The binder covered a surface of a Kazal-like domain-containing protein from Salmoninae that comprised a methionine- and proline-rich loop, a short strand and one face of a helix. The binder was a 124-residue nanobody (VHH), which reached this surface with its three complementarity-determining regions (CDRs) and part of its framework. Every structure and binding effect described here was predicted by computation, and none was measured.

Target sequence: LYGVIPVHYTTTLFSSYGVIPADCSQYNMPMCPRNFEPVCGSDGTSYSNECMLCFQNMEQKSNIHIRSKGEC

Starting nanobody sequence: EVQLVESGGGLVQPGGSLRLSCAASGRISSIYAMGWYRQAPGKGRELVAGISSRGGITGYADSVKGRFTISRDNAKNTLYLQMNSLRPEDTAVYYCAFQDIIIRGGIRDYDIYWGQGTLVTVSS

Structure prediction before any mutation:
């Protein structure tokens, strides 16, 4: 059966299936840089940049992932 | 509209201390974060310290950790920066900034409001 992917590729495929882990450690929270690179959160909200999604997670103690680059 | 006024800058010897204040007025109901930035001659503006509106989250640039303390007084709508053990490399214009969450075109975004700045000079 074509398309069956061995278990040892699971992490790569998980990352490729529209779940992009946010790298929140790079930011000096709570302040966000002034850039416009929108991301679509797994909560269905469009964020102006990754840092704003990271702030939402931090403030609400949630676990929102980047579902895709760009607006939802 | 939000207006920010910094004060407390001046000339100080290395090892000295200064306390900066930033008084805020206007509509600040959706402010989520407040901070201090600085800009040395010939350099870009850099973040020094930030504090969340609820006060539970603080962050500092590595260069100021252990020497600077950010705080706020909600009753006075005032943000502070206590600067201890000052060094010549701390010389800069210091700006306060308030970050306000807004929804712009369906996107969770923000605006940033700046003060006019206060000069800190650390020199022998």

Residues were numbered sequentially along each chain, without an antibody numbering scheme. In the starting model, CDR3 ran along the target strand at Ser46 to Ser48, while CDR1, CDR2 and the framework gathered around the target loop at Asn28 to Met31. Target Met52 and Phe55, on the helix, were contacted by CDR1 and CDR3. All substitutions were made in the binder, and each design was built on and compared with the template, the best design up to that point.

## Design 1: position 110

The first design changed tyrosine 110 to glutamate in CDR3. The tyrosine had rested against target Cys32, Arg34 and Met52 and hydrogen-bonded to the backbone at Pro33 and Arg34. The predicted call was far worse, and the template was kept. Glutamate still reached target Arg34 and Met52 but made none of the hydrogen bonds. Burying a carboxylate beside a methionine may have cost more than the nearby arginine could repay.

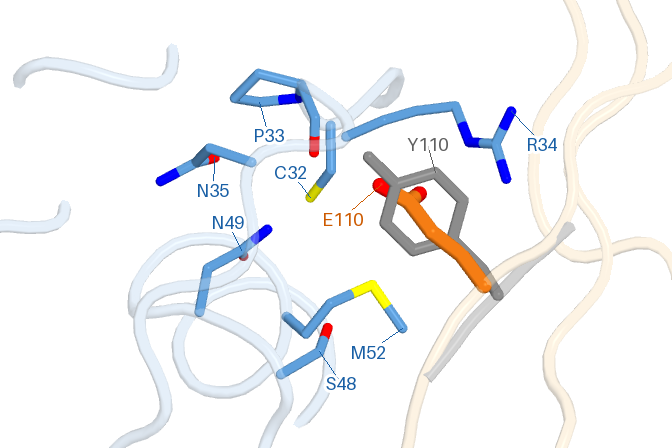
Tyrosine 110 to glutamate near target Cys32, Arg34 and Met52, with the old side chain in gray, the new one in orange and target residues in blue. Only one of the repeated predictions is pictured each time, with dashes for its possible hydrogen bonds; the text counts only contacts that most of the models share.

## Design 2: positions 32 and 101

Tyrosine 32 to isoleucine in CDR1 was combined with isoleucine 101 to tryptophan in CDR3. Both original residues had touched target Phe55, and the tyrosine also Met52. Under these substitutions, the interface was predicted to weaken, and neither was kept. Binder Ile32 reached only Phe55, and Trp101 found no stable contact. Thinner coverage of the hydrophobic helix face was a likely cause, although the two effects could not be separated.

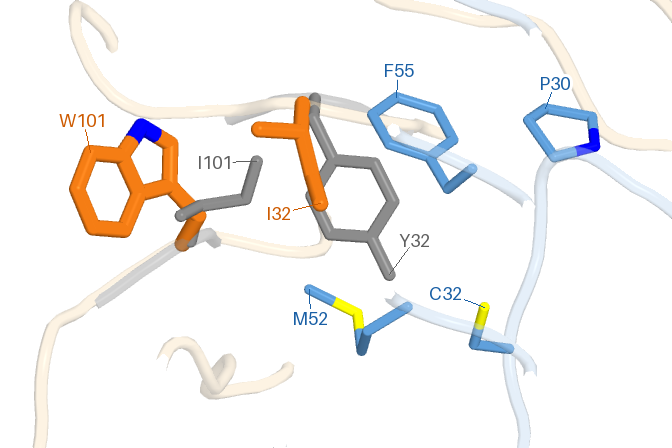
Tyrosine 32 to isoleucine and isoleucine 101 to tryptophan, with target Met52 and Phe55.

## Design 3: position 108

This design changed arginine 108 to leucine in CDR3. The arginine had lain against target Tyr47, and its backbone had paired with that of Ser46 and Ser48. Incorporating leucine was predicted to leave affinity about the same, so the template stood. Leucine preserved these interactions and added a contact with target Thr45. The positive charge therefore appeared dispensable, as might be expected where the hydrogen bonds come from the main chain.

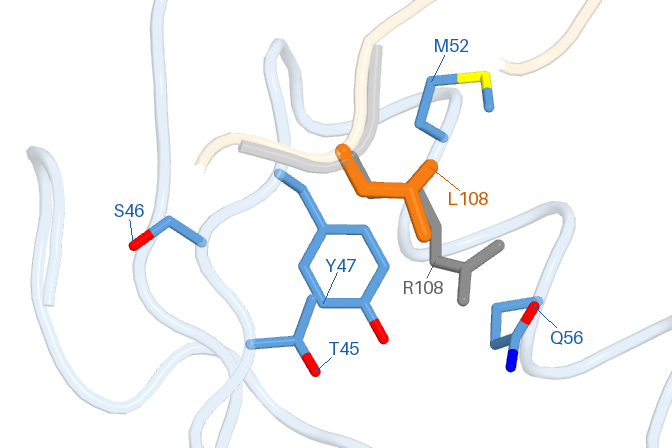
Arginine 108 to leucine beside target Thr45, Ser46 and Tyr47.

## Design 4: position 58

The next substitution was threonine 58 to lysine, at a CDR2 position that only grazed target Met29. Its predicted effect on binding, judged against the template, was neutral, and it was not retained. Lysine remained just as peripheral, which probably explained the tolerance. A new hydrogen bond elsewhere, from binder Arg108 to target Gln56, brought no evident benefit.

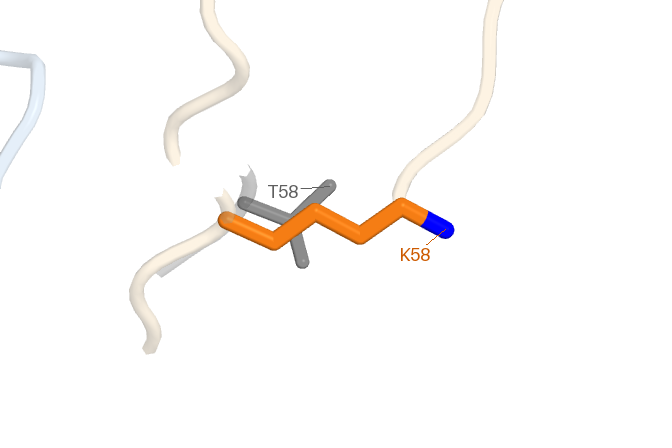
Threonine 58 to lysine, with no target residue close enough to be drawn.

## Design 5: positions 32 and 112

Tyrosine 32 to valine was paired with isoleucine 112 to lysine in CDR3. The tyrosine had contacted target Met52 and Phe55, and the isoleucine Arg34. The computed verdict was far worse, and the template remained. Neither new residue held a stable contact, and the nanobody shifted on the target, giving up contacts with Asn28, Pro30 and Met31 while forming others. Valine may have been too short to reach the helix, and lysine may have been repelled by target Arg34.

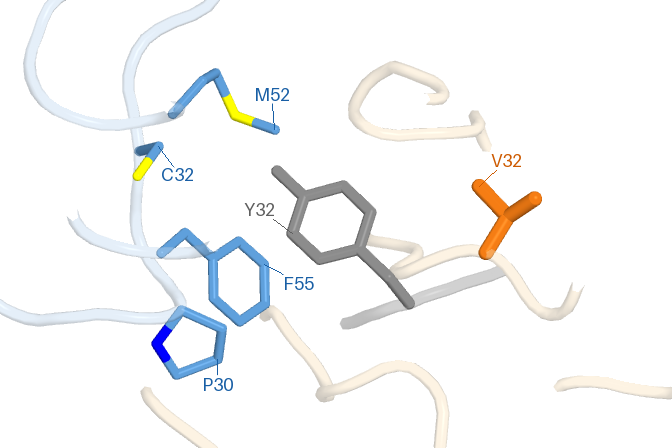
Tyrosine 32 to valine, with target Pro30, Cys32, Met52 and Phe55.

## Design 6: position 107

This design changed isoleucine 107 to phenylalanine. The CDR3 isoleucine had nestled among target Phe36, Ser46, Tyr47, Ser48 and Glu71. With phenylalanine, the modelled interface became neither appreciably stronger nor weaker, and isoleucine was kept. The ring maintained all those contacts and extended to target Pro38. The site seemed to have room for a larger hydrophobic group without rewarding it.

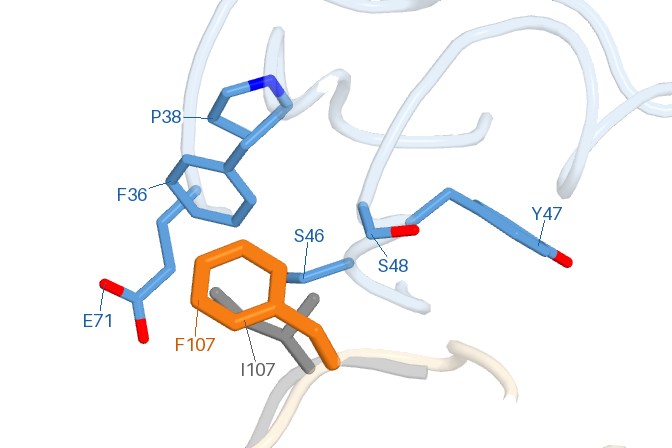
Isoleucine 107 to phenylalanine among target Phe36, Pro38, Tyr47 and Glu71.

## Design 7: positions 50 and 57

Two CDR2 substitutions were made, glycine 50 to tryptophan and isoleucine 57 to phenylalanine. The glycine had lain at the edge of contact with target Pro30 and Met31, while the isoleucine had touched Met29, Pro30 and Met58. Incorporating both was predicted to reduce affinity sharply, and they were discarded. Tryptophan took over the isoleucine's partners and hydrogen-bonded to the Met29 backbone, leaving binder Phe57 with only target Met58. Binder Leu47 and Ser52 also lost contacts with the target loop, suggesting that the added bulk disturbed a close fit.

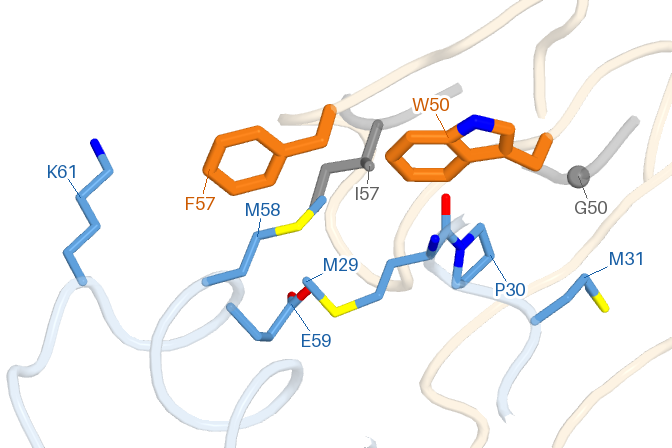
Glycine 50 to tryptophan and isoleucine 57 to phenylalanine, with target Met29, Pro30, Met31 and Met58.

## Design 8: position 108

This design changed arginine 108 to proline, at the residue that paired with target Ser46 and Ser48 and leaned on Tyr47. The predicted effect relative to the template was a large reduction in binding, and arginine stayed. Proline hardly reached the two serines, and the backbone hydrogen bonds disappeared. Because proline lacks an amide hydrogen and restricts the main chain, it probably could not sustain the strand pairing that leucine had preserved.

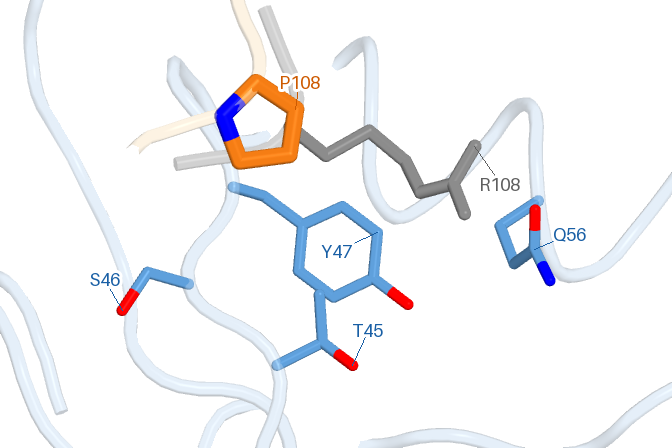
Arginine 108 to proline beside target Thr45, Ser46 and Tyr47.

## Design 9: positions 51 and 57

Isoleucine 51 to leucine and isoleucine 57 to leucine were introduced together in CDR2. The first residue had only brushed target Pro30, whereas the second had contacted Met29, Pro30 and Met58. The prediction was for worse binding, so the template was unchanged. Binder Leu51 stayed marginal, Leu57 kept only target Met58, and binder Gln99 lost its hydrogen bond to the target Cys32 backbone. Since the substitutions conserved size and hydrophobicity, side-chain shape at one or both positions probably mattered.

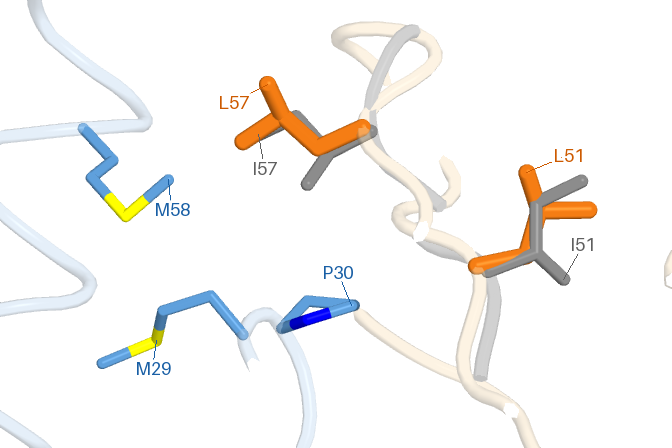
Isoleucine 51 to leucine and isoleucine 57 to leucine near target Met29, Pro30 and Met58.

## Design 10: positions 99 and 106

This design combined glutamine 99 to isoleucine with glycine 106 to glutamine, both in CDR3. Binder Gln99 had touched target Met31 and hydrogen-bonded to the Cys32 backbone, while Gly106 had skimmed target Ser46. Under this pair, the interface was expected to become weaker, and neither was adopted. Isoleucine kept the Met31 contact without the hydrogen bond, and Gln106 remained peripheral. The lost bond, the branched shape of isoleucine or the loss of glycine's flexibility could each have contributed.

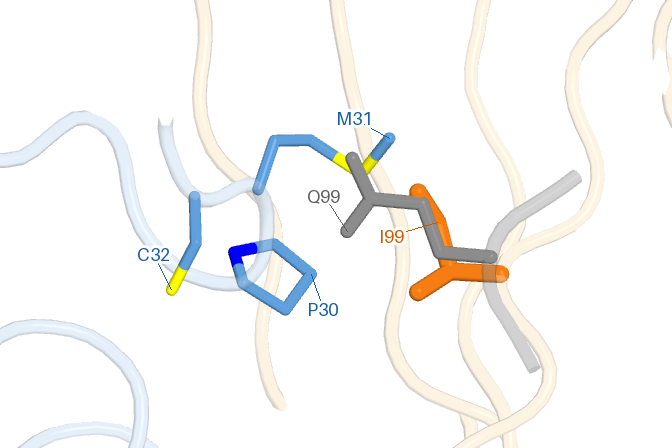
Glutamine 99 to isoleucine, with target Pro30, Met31 and Cys32.

## Design 11: positions 108 and 110

Arginine 108 to isoleucine was combined with tyrosine 110 to serine. The arginine had engaged target Ser46 to Ser48, and the tyrosine Cys32 to Arg34 and Met52. Incorporating both was predicted to boost affinity, and this design became the template. Isoleucine preserved the strand pairing and lay against target Thr45 and Tyr47. Serine made fewer contacts than tyrosine but kept Met52 and a hydrogen bond from its own backbone to Arg34.

The aromatic ring was thus not essential in this setting, which suggested that glutamate's charge or shape had been the difficulty in design 1. A β-branched residue at 108 may have suited the extended backbone, but neither substitution was tested alone.

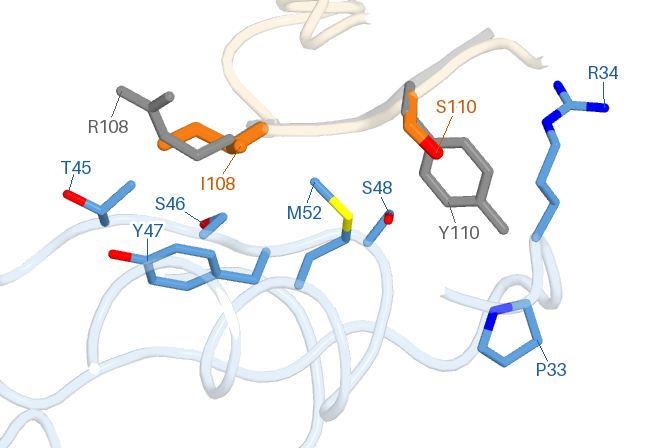
Arginine 108 to isoleucine and tyrosine 110 to serine, with target Arg34, Thr45, Tyr47 and Met52.

## Design 12: position 50

This design changed glycine 50 to isoleucine, where the glycine had sat just at the limit of contact with target Met29, Pro30 and Met31. Against the new template, the computed effect was a large reduction in binding, and glycine was retained. Isoleucine pressed on target Pro30, while framework Leu47 of the binder lost target Met31. Together with design 7, this suggested that the target loop needed the space glycine left open.

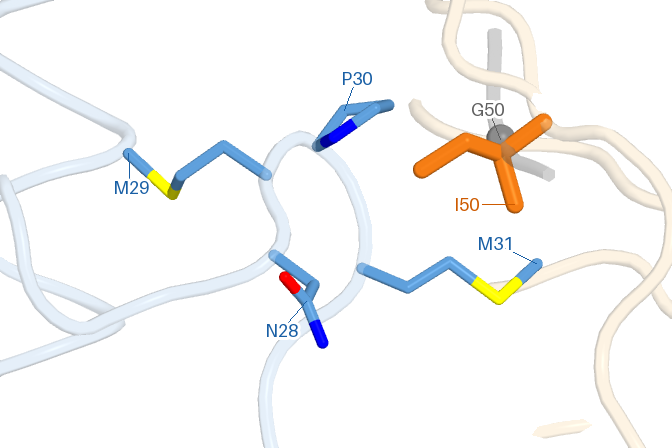
Glycine 50 to isoleucine beside target Met29, Pro30 and Met31.

## Design 13: position 53

The next substitution was serine 53 to alanine, at a CDR2 position with no persistent target contact. The predicted call was better, and alanine was carried into the template. It made no stable contact either, but its surroundings changed. Binder Gly59 formed a backbone-to-backbone hydrogen bond with target Met29, Gln99 gained one to the target Pro30 backbone, and binder Ile31 replaced Tyr32 against target Phe55. The benefit was presumably indirect, perhaps arising from a small adjustment of CDR2.

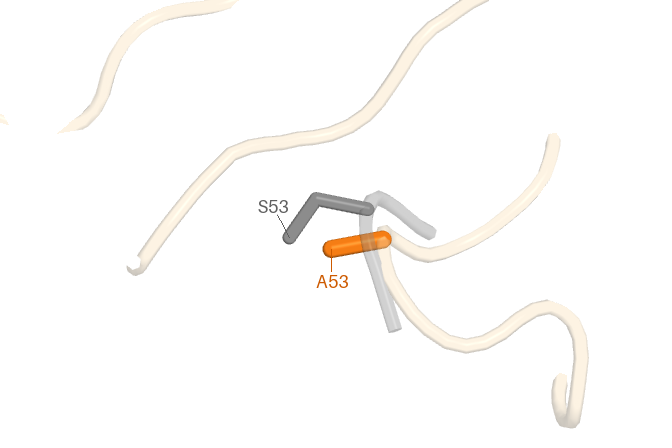
Serine 53 to alanine, with no target residue near enough to be shown.

## Design 14: positions 33 and 101

Alanine 33 to isoleucine in CDR1 was paired with isoleucine 101 to methionine. The alanine had touched target Pro30, and the isoleucine Met52 and Phe55. Under these substitutions, the modelled interface became much weaker, and both were dropped. Methionine kept the helix contacts, and binder Ile33 added target Met31 and Phe55, but the hydrogen bonds from binder Gly59 and Gln99 to target Met29 and Pro30 were lost. Crowding at position 33 was a plausible cause, though a contribution from methionine could not be excluded.

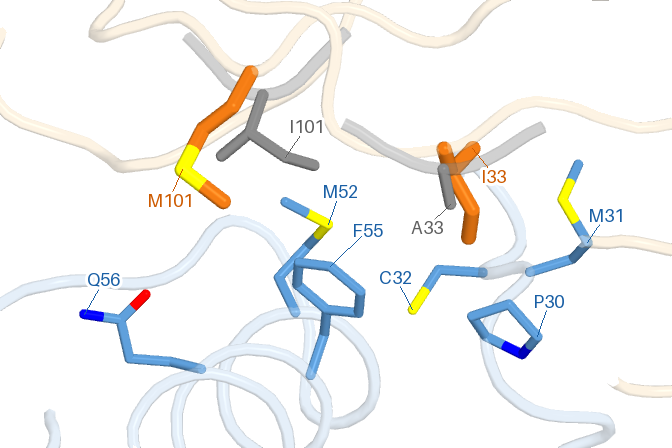
Alanine 33 to isoleucine and isoleucine 101 to methionine, with target Pro30, Met31, Met52 and Phe55.

## Design 15: positions 99 and 108

This design combined glutamine 99 to methionine with isoleucine 108 to valine. The glutamine had touched target Met31 and hydrogen-bonded to the backbone of Pro30 and Cys32, while the isoleucine had lain along Thr45 to Ser48. Incorporating the pair was not predicted to alter affinity appreciably, and the template stood. Methionine contacted target Met31, Cys32 and Phe55, and valine kept the strand pairing but lost Thr45. The wider nonpolar contact of methionine may have offset the missing hydrogen bonds.

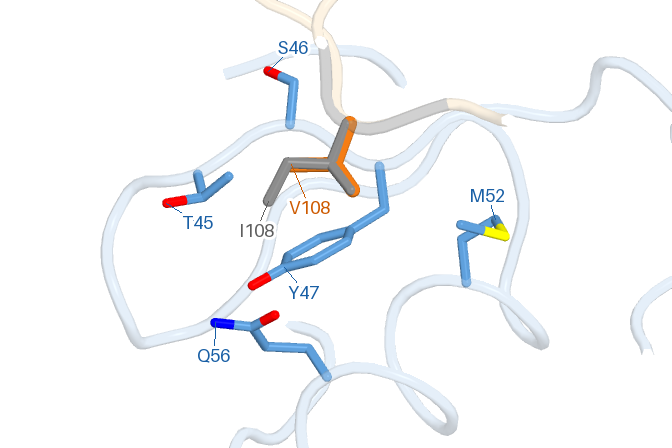
Isoleucine 108 to valine, with target Thr45, Ser46 and Tyr47.

## Design 16: position 109

This design changed aspartate 109 to proline, at a CDR3 residue that had touched and hydrogen-bonded to target Ser48. The predicted effect, compared with the template, was a large loss of binding, and aspartate was kept. Proline engaged target Arg34 and Met52 instead, while binder Ile107 lost target Phe36 and Ser46. The substitution probably both removed a polar anchor and bent the CDR3 segment that followed the strand.

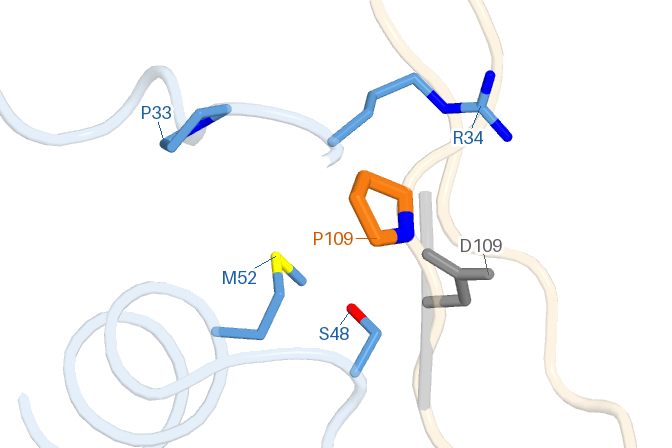
Aspartate 109 to proline, with target Arg34, Ser48 and Met52.

## Design 17: position 108

This design changed isoleucine 108 to leucine. The isoleucine had contacted target Thr45 and Tyr47 and paired with Ser46 and Ser48. The computed call was essentially no difference, and isoleucine stayed. Leucine kept the pairing and exchanged target Thr45 for Met52, while the bond between binder Gly59 and target Met29 lapsed. β-branching therefore seemed unnecessary at 108. With design 3, this hinted that Ser110 had contributed to the gain in design 11, alone or in combination.

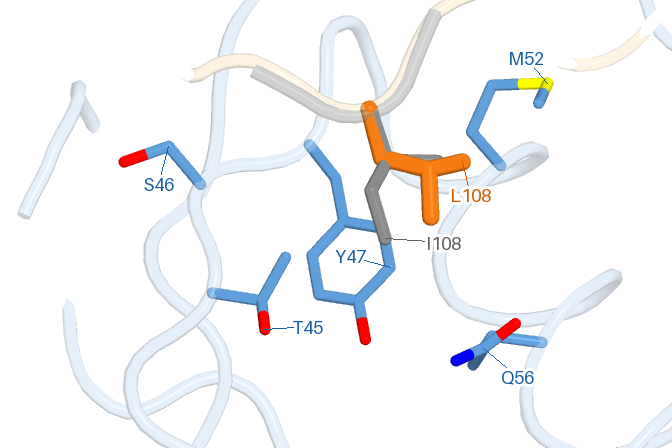
Isoleucine 108 to leucine, with target Thr45, Tyr47 and Met52.

## Final design and requirements of the target

Design 13 was the best overall, carrying serine 53 to alanine, arginine 108 to isoleucine and tyrosine 110 to serine. It was predicted to bind far better than the starting nanobody, and its interface was modelled with confidence.

Final sequence: EVQLVESGGGLVQPGGSLRLSCAASGRISSIYAMGWYRQAPGKGRELVAGISARGGITGYADSVKGRFTISRDNAKNTLYLQMNSLRPEDTAVYYCAFQDIIIRGGIIDSDIYWGQGTLVTVSS

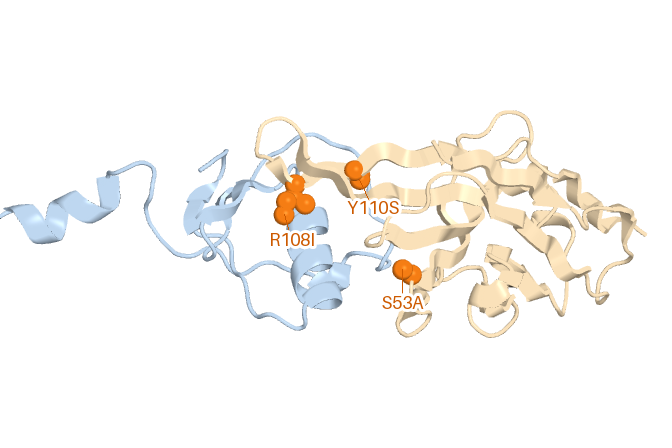
The final complex, with the target in pale blue, the binder in pale orange and the side chains that differ from the start as orange spheres.

Along the target strand, the predictions favored a CDR3 able to pair backbone to backbone with Ser46 and Ser48. Binder position 108 supplied that pairing and accepted isoleucine, leucine, valine or arginine in the backgrounds tested. It was flanked by a sizeable hydrophobic residue at 107, facing target Phe36 and Tyr47, and by Asp109, bonded to target Ser48. A small, uncharged serine suited position 110 when paired with Ile108.

Around the target loop, the favored binder kept Gly50 and Ala33 small, with framework Tyr37 and Leu47 against target Met31. Binder Gly59 and Gln99 hydrogen-bonded to the loop backbone, although methionine at 99 was tolerated alongside Val108, and Ala53 appeared to help indirectly. Binder Ile31, Ile57 and Ile101 covered the hydrophobic helix face at Met52, Phe55 and Met58, and Ile112 rested against target Arg34.

The predictions most clearly disfavored proline at binder positions 108 and 109, glutamate at 110 and bulk at 50. Paired substitutions also argued, less directly, against enlarging Ala33, shrinking Tyr32, replacing Ile57 or Ile101, and placing lysine at 112. Overall, they favored intact strand pairing and room for the target loop over extra contacts from larger side chains.